# Shaping a nanobody against a DUF4352 protein

The target is a DUF4352 domain-containing protein from Mycobacteriaceae. Its binding site combines a stretch of beta strand with nearby loops, several of which carry prolines.

Target sequence: MNRSPTRFGPPLPAGTVLTVLDVDRSGTPDQGYCTAVITDGTTRWTAEGVGGYTPIPPEGVTSLCNLPGPVQFTFLLPDDVVPTALDVTNNGQITVRMVL

Starting nanobody: QVQLVESGGGLVQAGGSLRLSCAASGRTSRIVVMGWFRQAPGKEREIVGAINLRTDKIYYADSVRGRVTISRDYAQNTVYLQMNSLKPEDTAVYYCAASEFYIINSRYPESYFSYWGQGTQVTVSS

The predicted pose of the binder on its target:
């Protein structure tokens, strides 16, 4: 069949797009609180929490840093933003840094 | 509600070319990514490539890189898949798909695509 749900939650705020990526965390701690920040070089956005706008992760991808495997992060960005970098932070320390 | 309609499939000799089209209609203003998937008999559906409609960045799967080109027509809300140097292994149903997500992954998982066409058959004879 053709149509399956990609996320739960309310309609997106006007002028925004849901941005999604999976981050390979190989070699990082698999415990503690993690978050991500994405930037276009001028402005920074913090990843959305689990629930709300967050889509159902693909097979093999988790929403939590205390589980093995890649972690899905989701951001509400203005429609005209193209992000250029992302940092994942575990317990206050950057564990992944990506150029996008 | 978005509708996707593929066209351009058919029978072609090995070494030949085909151009597939995907016309999008309905509430298309929130579509950010369009992609092409294919499913050969007895195999799982796989990505062929995708285009981000806001940045025009294009991804191609390794299995087709160098043989296919994705392009778009802004005025007609249409995305194209030009396939060259076709091989019998390219025989499949080709699906157009669309996502409202700005997808940064290089993998483009099919679960991120909410809208799918019914598919168009491409058959490459030897």
């Amino acid at each position: 069949m053709n149509r399956s749900p990609t996320r739960f939650g309310p309609p997106l705020p006007a002028g925004t797009v849901l941005t999604v990526l999976d981050v390979d965390r190989s070699g990082t701690p698999d415990q503690g609180y993690c978050t991500a920040v994405i930037t276009d070089g001028t402005t920074r956005w913090t990843a959305e929490g689990v629930g709300g706008y967050t889509p159902i992760p693909p097979e093999g991808v988790t929403s939590l840093c205390n589980l093995p495997g890649p972690v899905q992060f989701t951001f509400l960005l203005p429609d005209d933003v193209v992000p250029t970098a992302l940092d994942v932070t575990n317990n206050g320390q950057i564990t992944v840094r990506m150029v996008l | 509600q978005v509708q996707l309609v593929e066209s351009g499939g058919g029978l072609v000799q090995a070494g030949g070319s085909l151009r597939l089209s995907c016309a999008a209609s309905g509430r298309t203003s929130r579509i950010v990514v369009m992609g092409w998937f294919r499913q050969a008999p007895g195999k799982e559906r796989e990505i062929v490539g995708a285009i981000n409609l806001r940045t025009d960045k294009i991804y191609y799967a390794d299995s087709v890189r160098g043989r296919v080109t994705i392009s778009r027509d802004y005025a007609q809300n249409t995305v194209y898949l030009q396939m060259n140097s076709l091989k019998p292994e390219d025989t499949a149903v080709y699906y157009c798909a669309a996502s409202e997500f700005y997808i940064i992954n290089s993998r483009y998982p099919e679960s991120y695509f909410s809208y799918w066409g019914q598919g168009t058959q491409v058959t490459v004879s030897s």

The site centers on the target strand from Thr16 to Asp22. The binder meets it mainly through CDR3, its third complementarity-determining loop. Residues are numbered sequentially along each chain, without an antibody numbering scheme.

All structures and binding outcomes here are predictions from modeled interfaces, not measurements. Each candidate is compared with the reference, the best design so far.

## CDR3 and the central strand

Problem: Binder Tyr102 forms backbone hydrogen bonds with target Leu18 and Val20 and rests against Thr19 and Pro83. What does Tyr102Trp do?

Solution: Predicted binding is weaker. No reliable pose emerges, so the idea that the larger ring crowds the strand remains a guess.

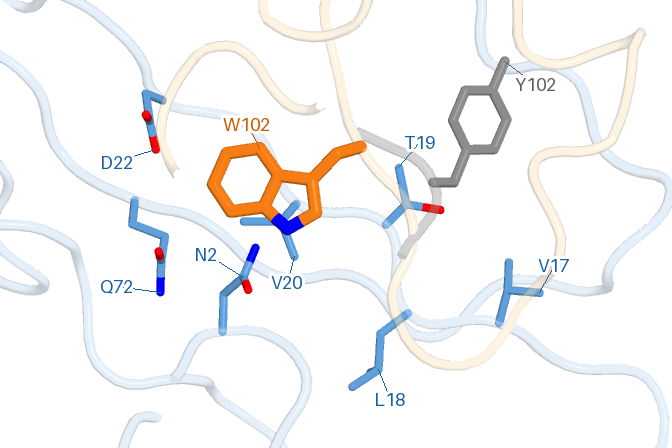
Tyr102Trp is shown with the old side chain in gray, the new one in orange, and target residues including Leu18, Thr19 and Val20 in blue. Only one of the repeated predictions is pictured each time, with dashes for its possible hydrogen bonds; the text follows the consensus of the predictions, so the two can differ.

Problem: Binder Ile104 touches target Thr19, Leu21 and Leu100, and its backbone pairs with Val20. How does Ile104Phe fare?

Solution: Computed binding goes down. Phenylalanine keeps those contacts and adds target Pro83, while binder Arg54 stops packing against target Asp79. A flat ring may fit this hydrophobic patch less comfortably than a branched chain.

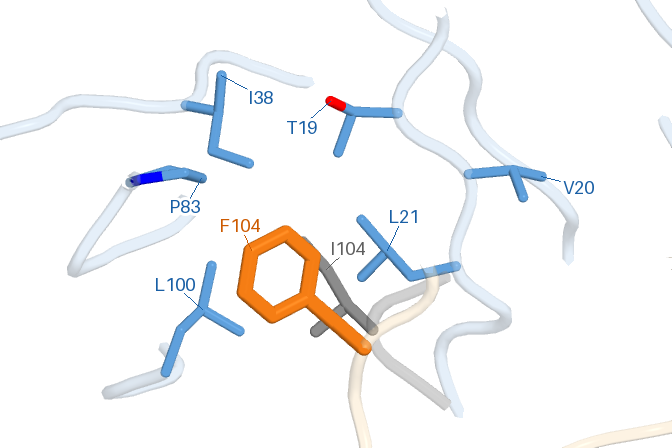
Ile104Phe appears with target Thr19, Leu21, Pro83 and Leu100.

Problem: Binder Phe113 only grazes target Thr6. What follows from Phe113Val?

Solution: The candidate has weaker predicted binding. Valine brushes target Ser4 and Thr6, but hydrogen bonds from binder Arg54 to target Asp79 and binder Asn105 to the target Asp22 side chain disappear, as does Tyr102's contact with target Pro83. The ring may have supported the loop's shape.

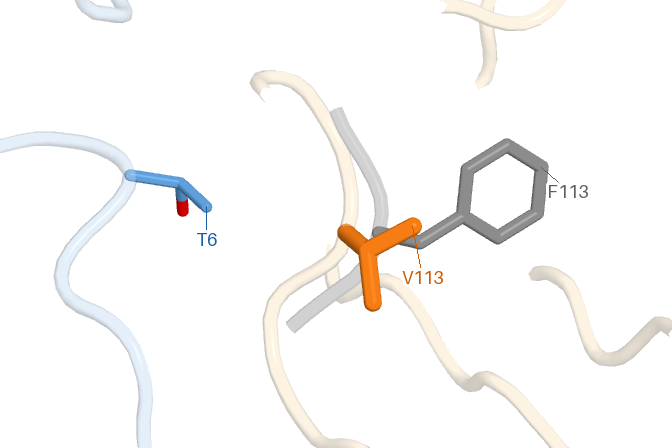
Phe113Val is drawn beside target Thr6.

Problem: Binder Tyr112 lies against target Val20 and Pro58 and hydrogen-bonds to Asp22 and Gln72. What happens with Tyr112Leu?

Solution: Computed binding drops sharply, and the binder cannot be placed with confidence. Leucine is hydrophobic but has no hydroxyl for those polar partners, a plausible cause.

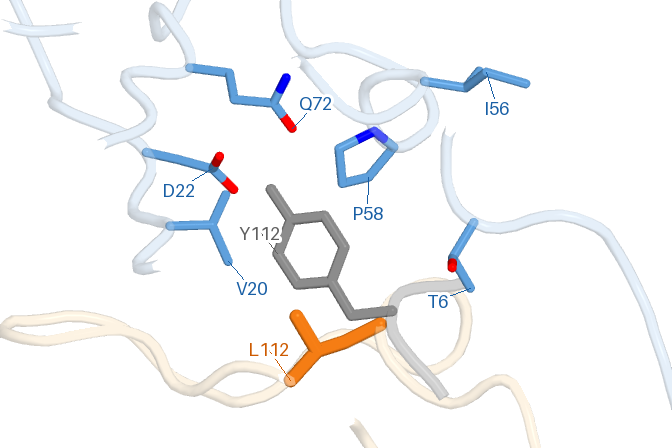
Tyr112Leu is overlaid on the earlier pose, near target Val20, Asp22, Pro58 and Gln72.

Problem: Binder Ile104 sits among target Thr19, Leu21 and Leu100. What is the effect of Ile104Gln?

Solution: Predicted binding is much weaker. There is no dependable pose to inspect, but a polar amide probably makes a poor partner for the leucines.

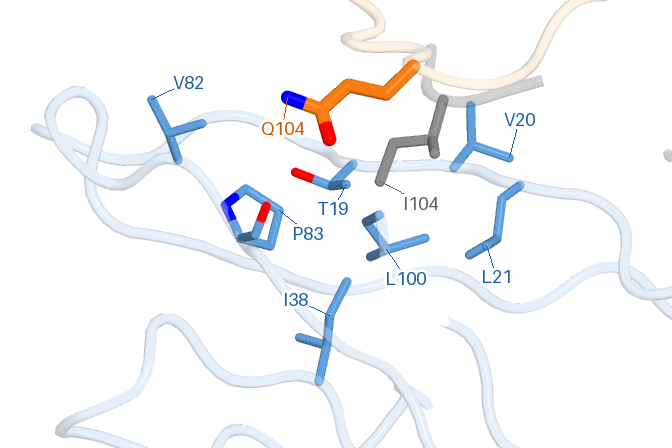
Ile104Gln is laid onto the earlier pose, with target Thr19, Leu21 and Leu100.

Problem: Binder Tyr102 pairs with the target strand and contacts target Thr19 and Pro83. How does Tyr102Leu compare?

Solution: Predicted binding is stronger, and this candidate becomes the reference. Leucine keeps the backbone bonds and the Thr19 contact but leaves Pro83. Binder Asn105 gains packing with target Met98, while target Asp22 loses a hydrogen bond from binder Asn105 and a salt bridge from binder Arg107. Given the tryptophan result, a smaller side chain may settle more easily against the strand.

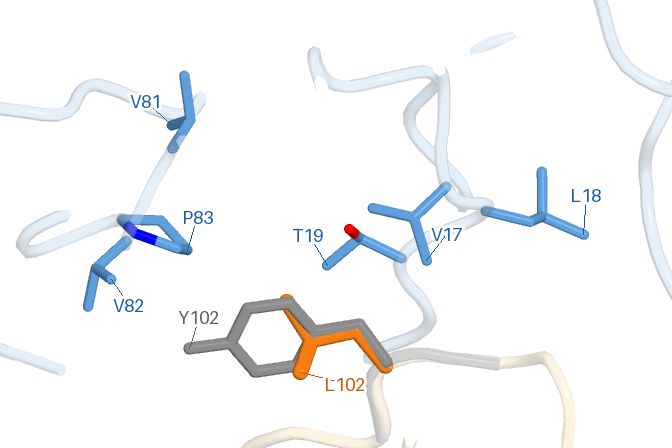
Tyr102Leu is pictured with target Leu18, Thr19 and Pro83.

## CDR3 and the surrounding loops

Problem: Binder Ser114 hydrogen-bonds to target Thr6, and its backbone pairs with target Ser4. What comes of Ser114Ala?

Solution: Computed binding goes up, so the reference now carries Ser114Ala alongside Tyr102Leu. The backbone bond stays and the Thr6 bond goes. The contacts do not explain the gain, though alanine may be easier to shield from water.

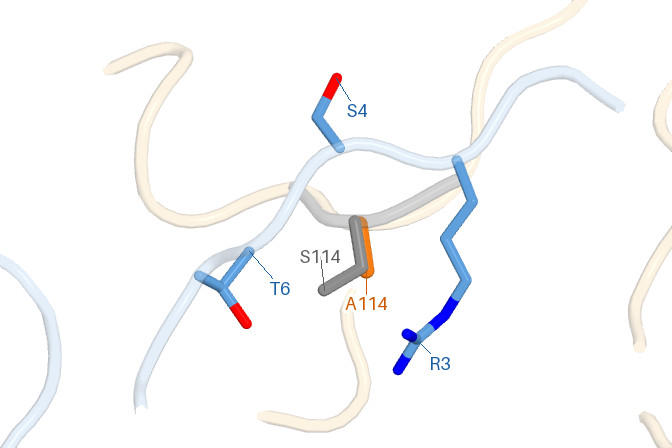
Ser114Ala is shown near target Arg3, Ser4 and Thr6.

Problem: Binder Phe101 nestles among target Thr6, Arg7, Leu18, Val20 and Pro55. What does Phe101His change?

Solution: Predicted binding becomes far weaker. Histidine retains only Leu18 and Val20, and binder Thr55 and Tyr112 lose target Val82 and Pro55, respectively. A smaller, more polar ring likely fills this largely hydrophobic spot poorly.

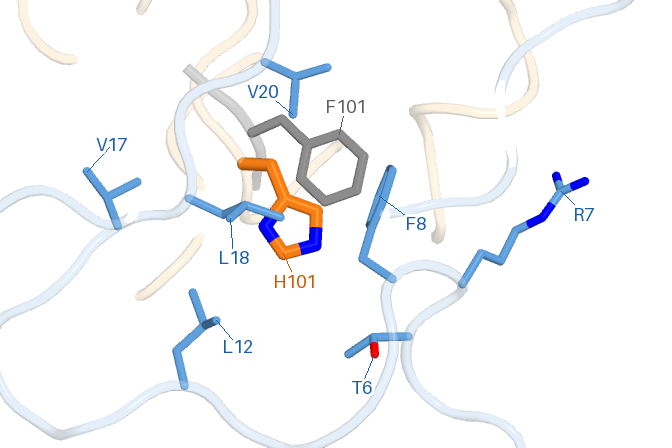
Phe101His appears among target Thr6, Arg7, Leu18 and Val20.

Problem: Binder Ser111 makes only glancing contact with target Pro5, Thr6 and Ile56 through Pro58. How does Ser111Thr turn out?

Solution: Computed binding falls steeply. Threonine presses against target Pro58, and binder Tyr112 loses its hydrogen bond to target Asp22. The added methyl may nudge that neighboring tyrosine out of position.

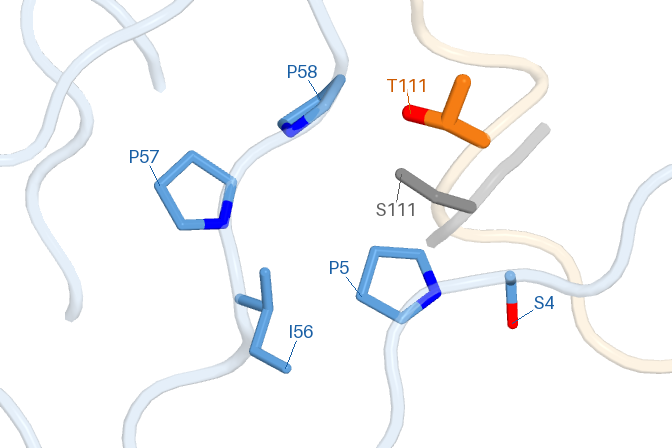
Ser111Thr is drawn with target Pro5, Ile56, Pro57 and Pro58.

Problem: The ring of binder Phe101 contacts target Thr6, Arg7, Leu18, Val20 and Pro55. What about Phe101Tyr?

Solution: The mutation weakens predicted binding. Tyrosine keeps Leu18, Val20 and Pro55 and hydrogen-bonds to Thr6, but no longer packs against Thr6 or Arg7. Binder Ala114 loses its backbone bond to target Ser4, and binder Arg45 approaches the like-charged target Arg3. Accommodating the hydroxyl seems to cost more than its bond returns.

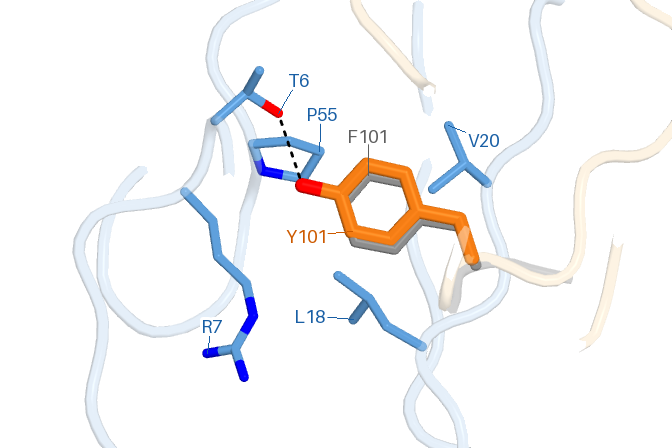
Phe101Tyr is shown with target Thr6, Arg7, Leu18, Val20 and Pro55.

Problem: Binder Ile103 leans on target Val20. What results from Ile103Lys?

Solution: Much weaker binding is predicted, with no trustworthy pose. Placing a charge against valine, between binder residues that pair with the strand, is probably unfavorable.

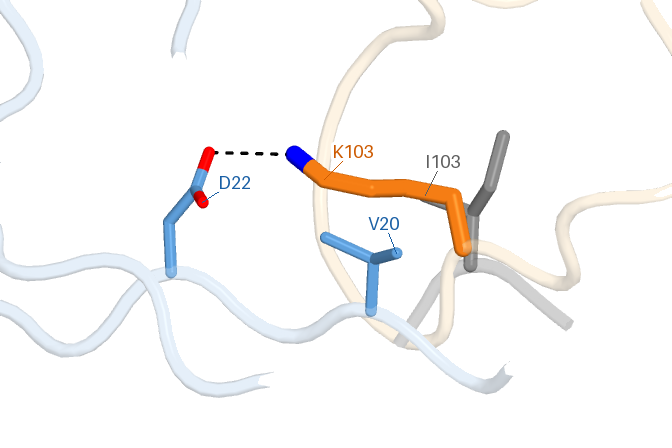
Ile103Lys appears beside target Val20 and Asp22.

Problem: In the current reference, binder Tyr112 touches target Val20, Pro55 and Pro58, and both packs against and hydrogen-bonds to Asp22 and Gln72. What does Tyr112Ser do?

Solution: Computed binding goes far down. The binder shifts, and serine bonds to target Arg3 in place of the old contacts. Together with the leucine result, this suggests the site needs a hydroxyl held at the end of a large ring.

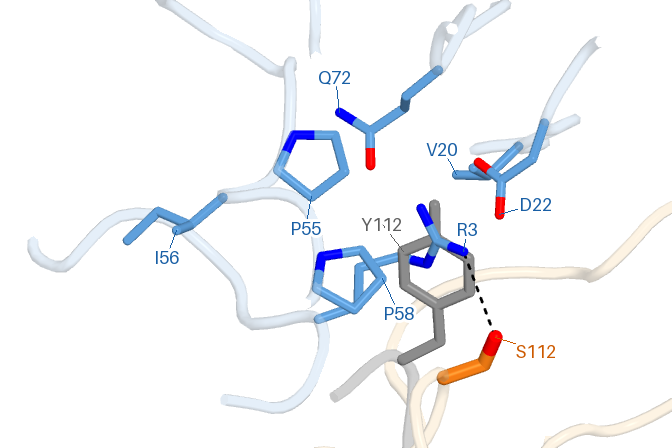
Tyr112Ser is pictured with target Arg3, Val20, Asp22, Pro58 and Gln72.

Problem: Binder Ser111 skims the target loop around Pro58. How does Ser111Val fare?

Solution: There is a large loss in predicted binding. In a shifted pose, valine meets target Pro58 and its backbone bonds to target Ser4, while binder Pro109 and Ala114 lose those respective partners. As with threonine, a branched side chain may lack room.

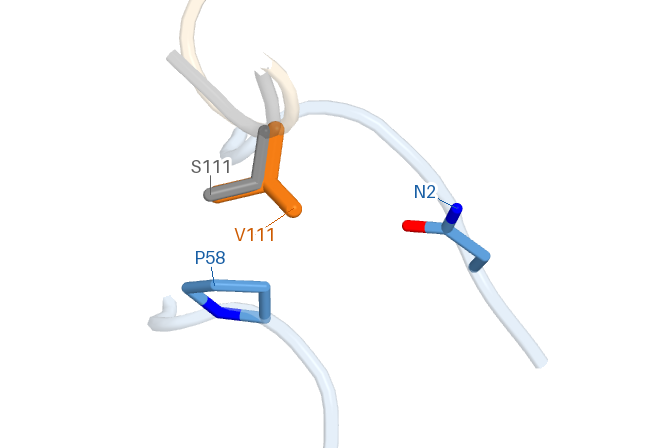
Ser111Val is shown with target Asn2 and Pro58, with the old binder laid onto the new pose.

## CDR2 and the rim of the site

Problem: Binder Thr55, in CDR2, rests on target Val82. What happens with Thr55Pro?

Solution: Predicted binding is weaker. Proline still touches Val82, so the contacts offer no explanation; its constrained backbone may suit the loop less well.

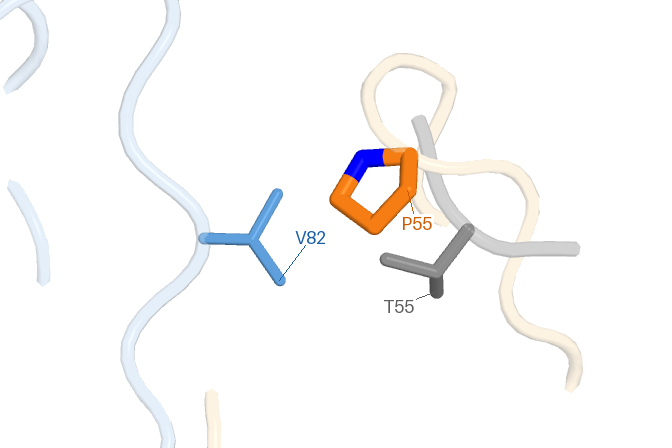
Thr55Pro is drawn next to target Val82.

Problem: Binder Arg54 touches target Val17 and Asp79, forming a salt bridge with Asp79 and a hydrogen bond to its backbone. What follows from Arg54Lys?

Solution: Computed binding is essentially unchanged, and the reference keeps arginine. Lysine retains only the bond to the Asp79 backbone, which suggests the salt bridge and packing contribute little.

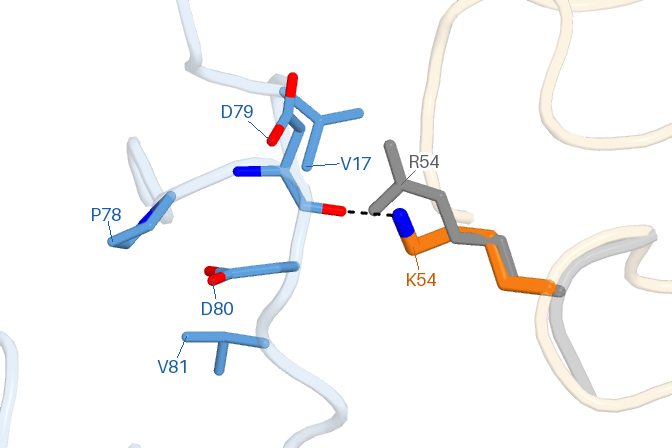
Arg54Lys appears with target Val17, Pro78 and Asp79.

Problem: Binder Ser111 lightly brushes target Ile56, Pro57 and Pro58. What is the effect of Ser111Leu?

Solution: Predicted binding is far weaker. Leucine packs against target Pro58 and the pose moves, separating binder Thr55, Phe101 and Ile104 from target Val82, Thr6 and Leu100, respectively. Threonine, valine and leucine are all larger than serine, so crowding is the likeliest shared cause.

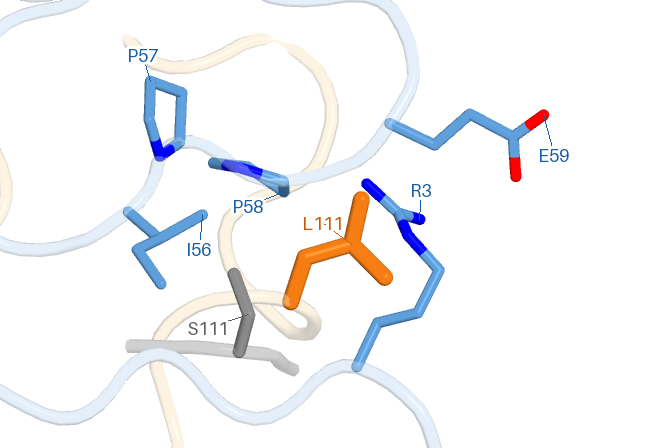
Ser111Leu is shown near target Ile56, Pro57 and Pro58.

## The interface as a whole

The best design carries Tyr102Leu and Ser114Ala. Its predicted binding is much stronger than that of the starting nanobody, though confidence in the modeled interface is moderate.

Final nanobody: QVQLVESGGGLVQAGGSLRLSCAASGRTSRIVVMGWFRQAPGKEREIVGAINLRTDKIYYADSVRGRVTISRDYAQNTVYLQMNSLKPEDTAVYYCAASEFLIINSRYPESYFAYWGQGTQVTVSS

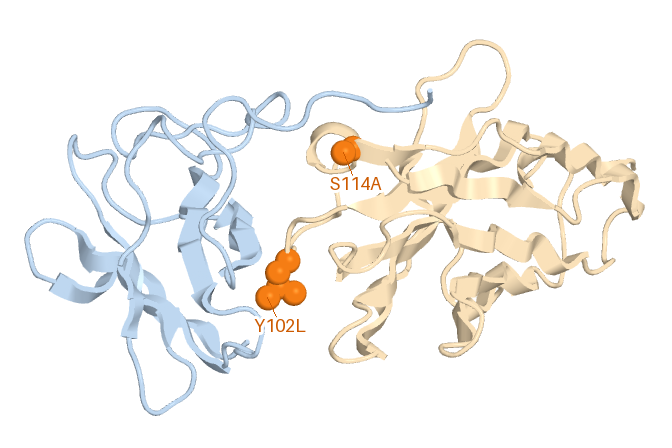
The final complex shows the target in pale blue and the binder in pale orange, with the side chains changed by Tyr102Leu and Ser114Ala as orange spheres.

The predictions favor a CDR3 whose backbone pairs with target Leu18 and Val20, supported by hydrophobic side chains: phenylalanine at binder position 101, leucine at 102, and isoleucine at 103 and 104. Binder Tyr112 supplies both a ring for packing and a hydroxyl for target Asp22 and Gln72. Around it, the binder does best with a small serine at 111, phenylalanine at 113 and alanine at 114. In CDR2, arginine and lysine serve about equally at 54, and threonine is preferred to proline at 55.

The predictions argue against the polar or charged replacements tried at binder positions 101, 103 and 104, bulky rings at 102 and 104, smaller side chains at 112 and 113, and added bulk at 111. On this target, they favor a comfortable fit along the strand over extra contacts that disturb it.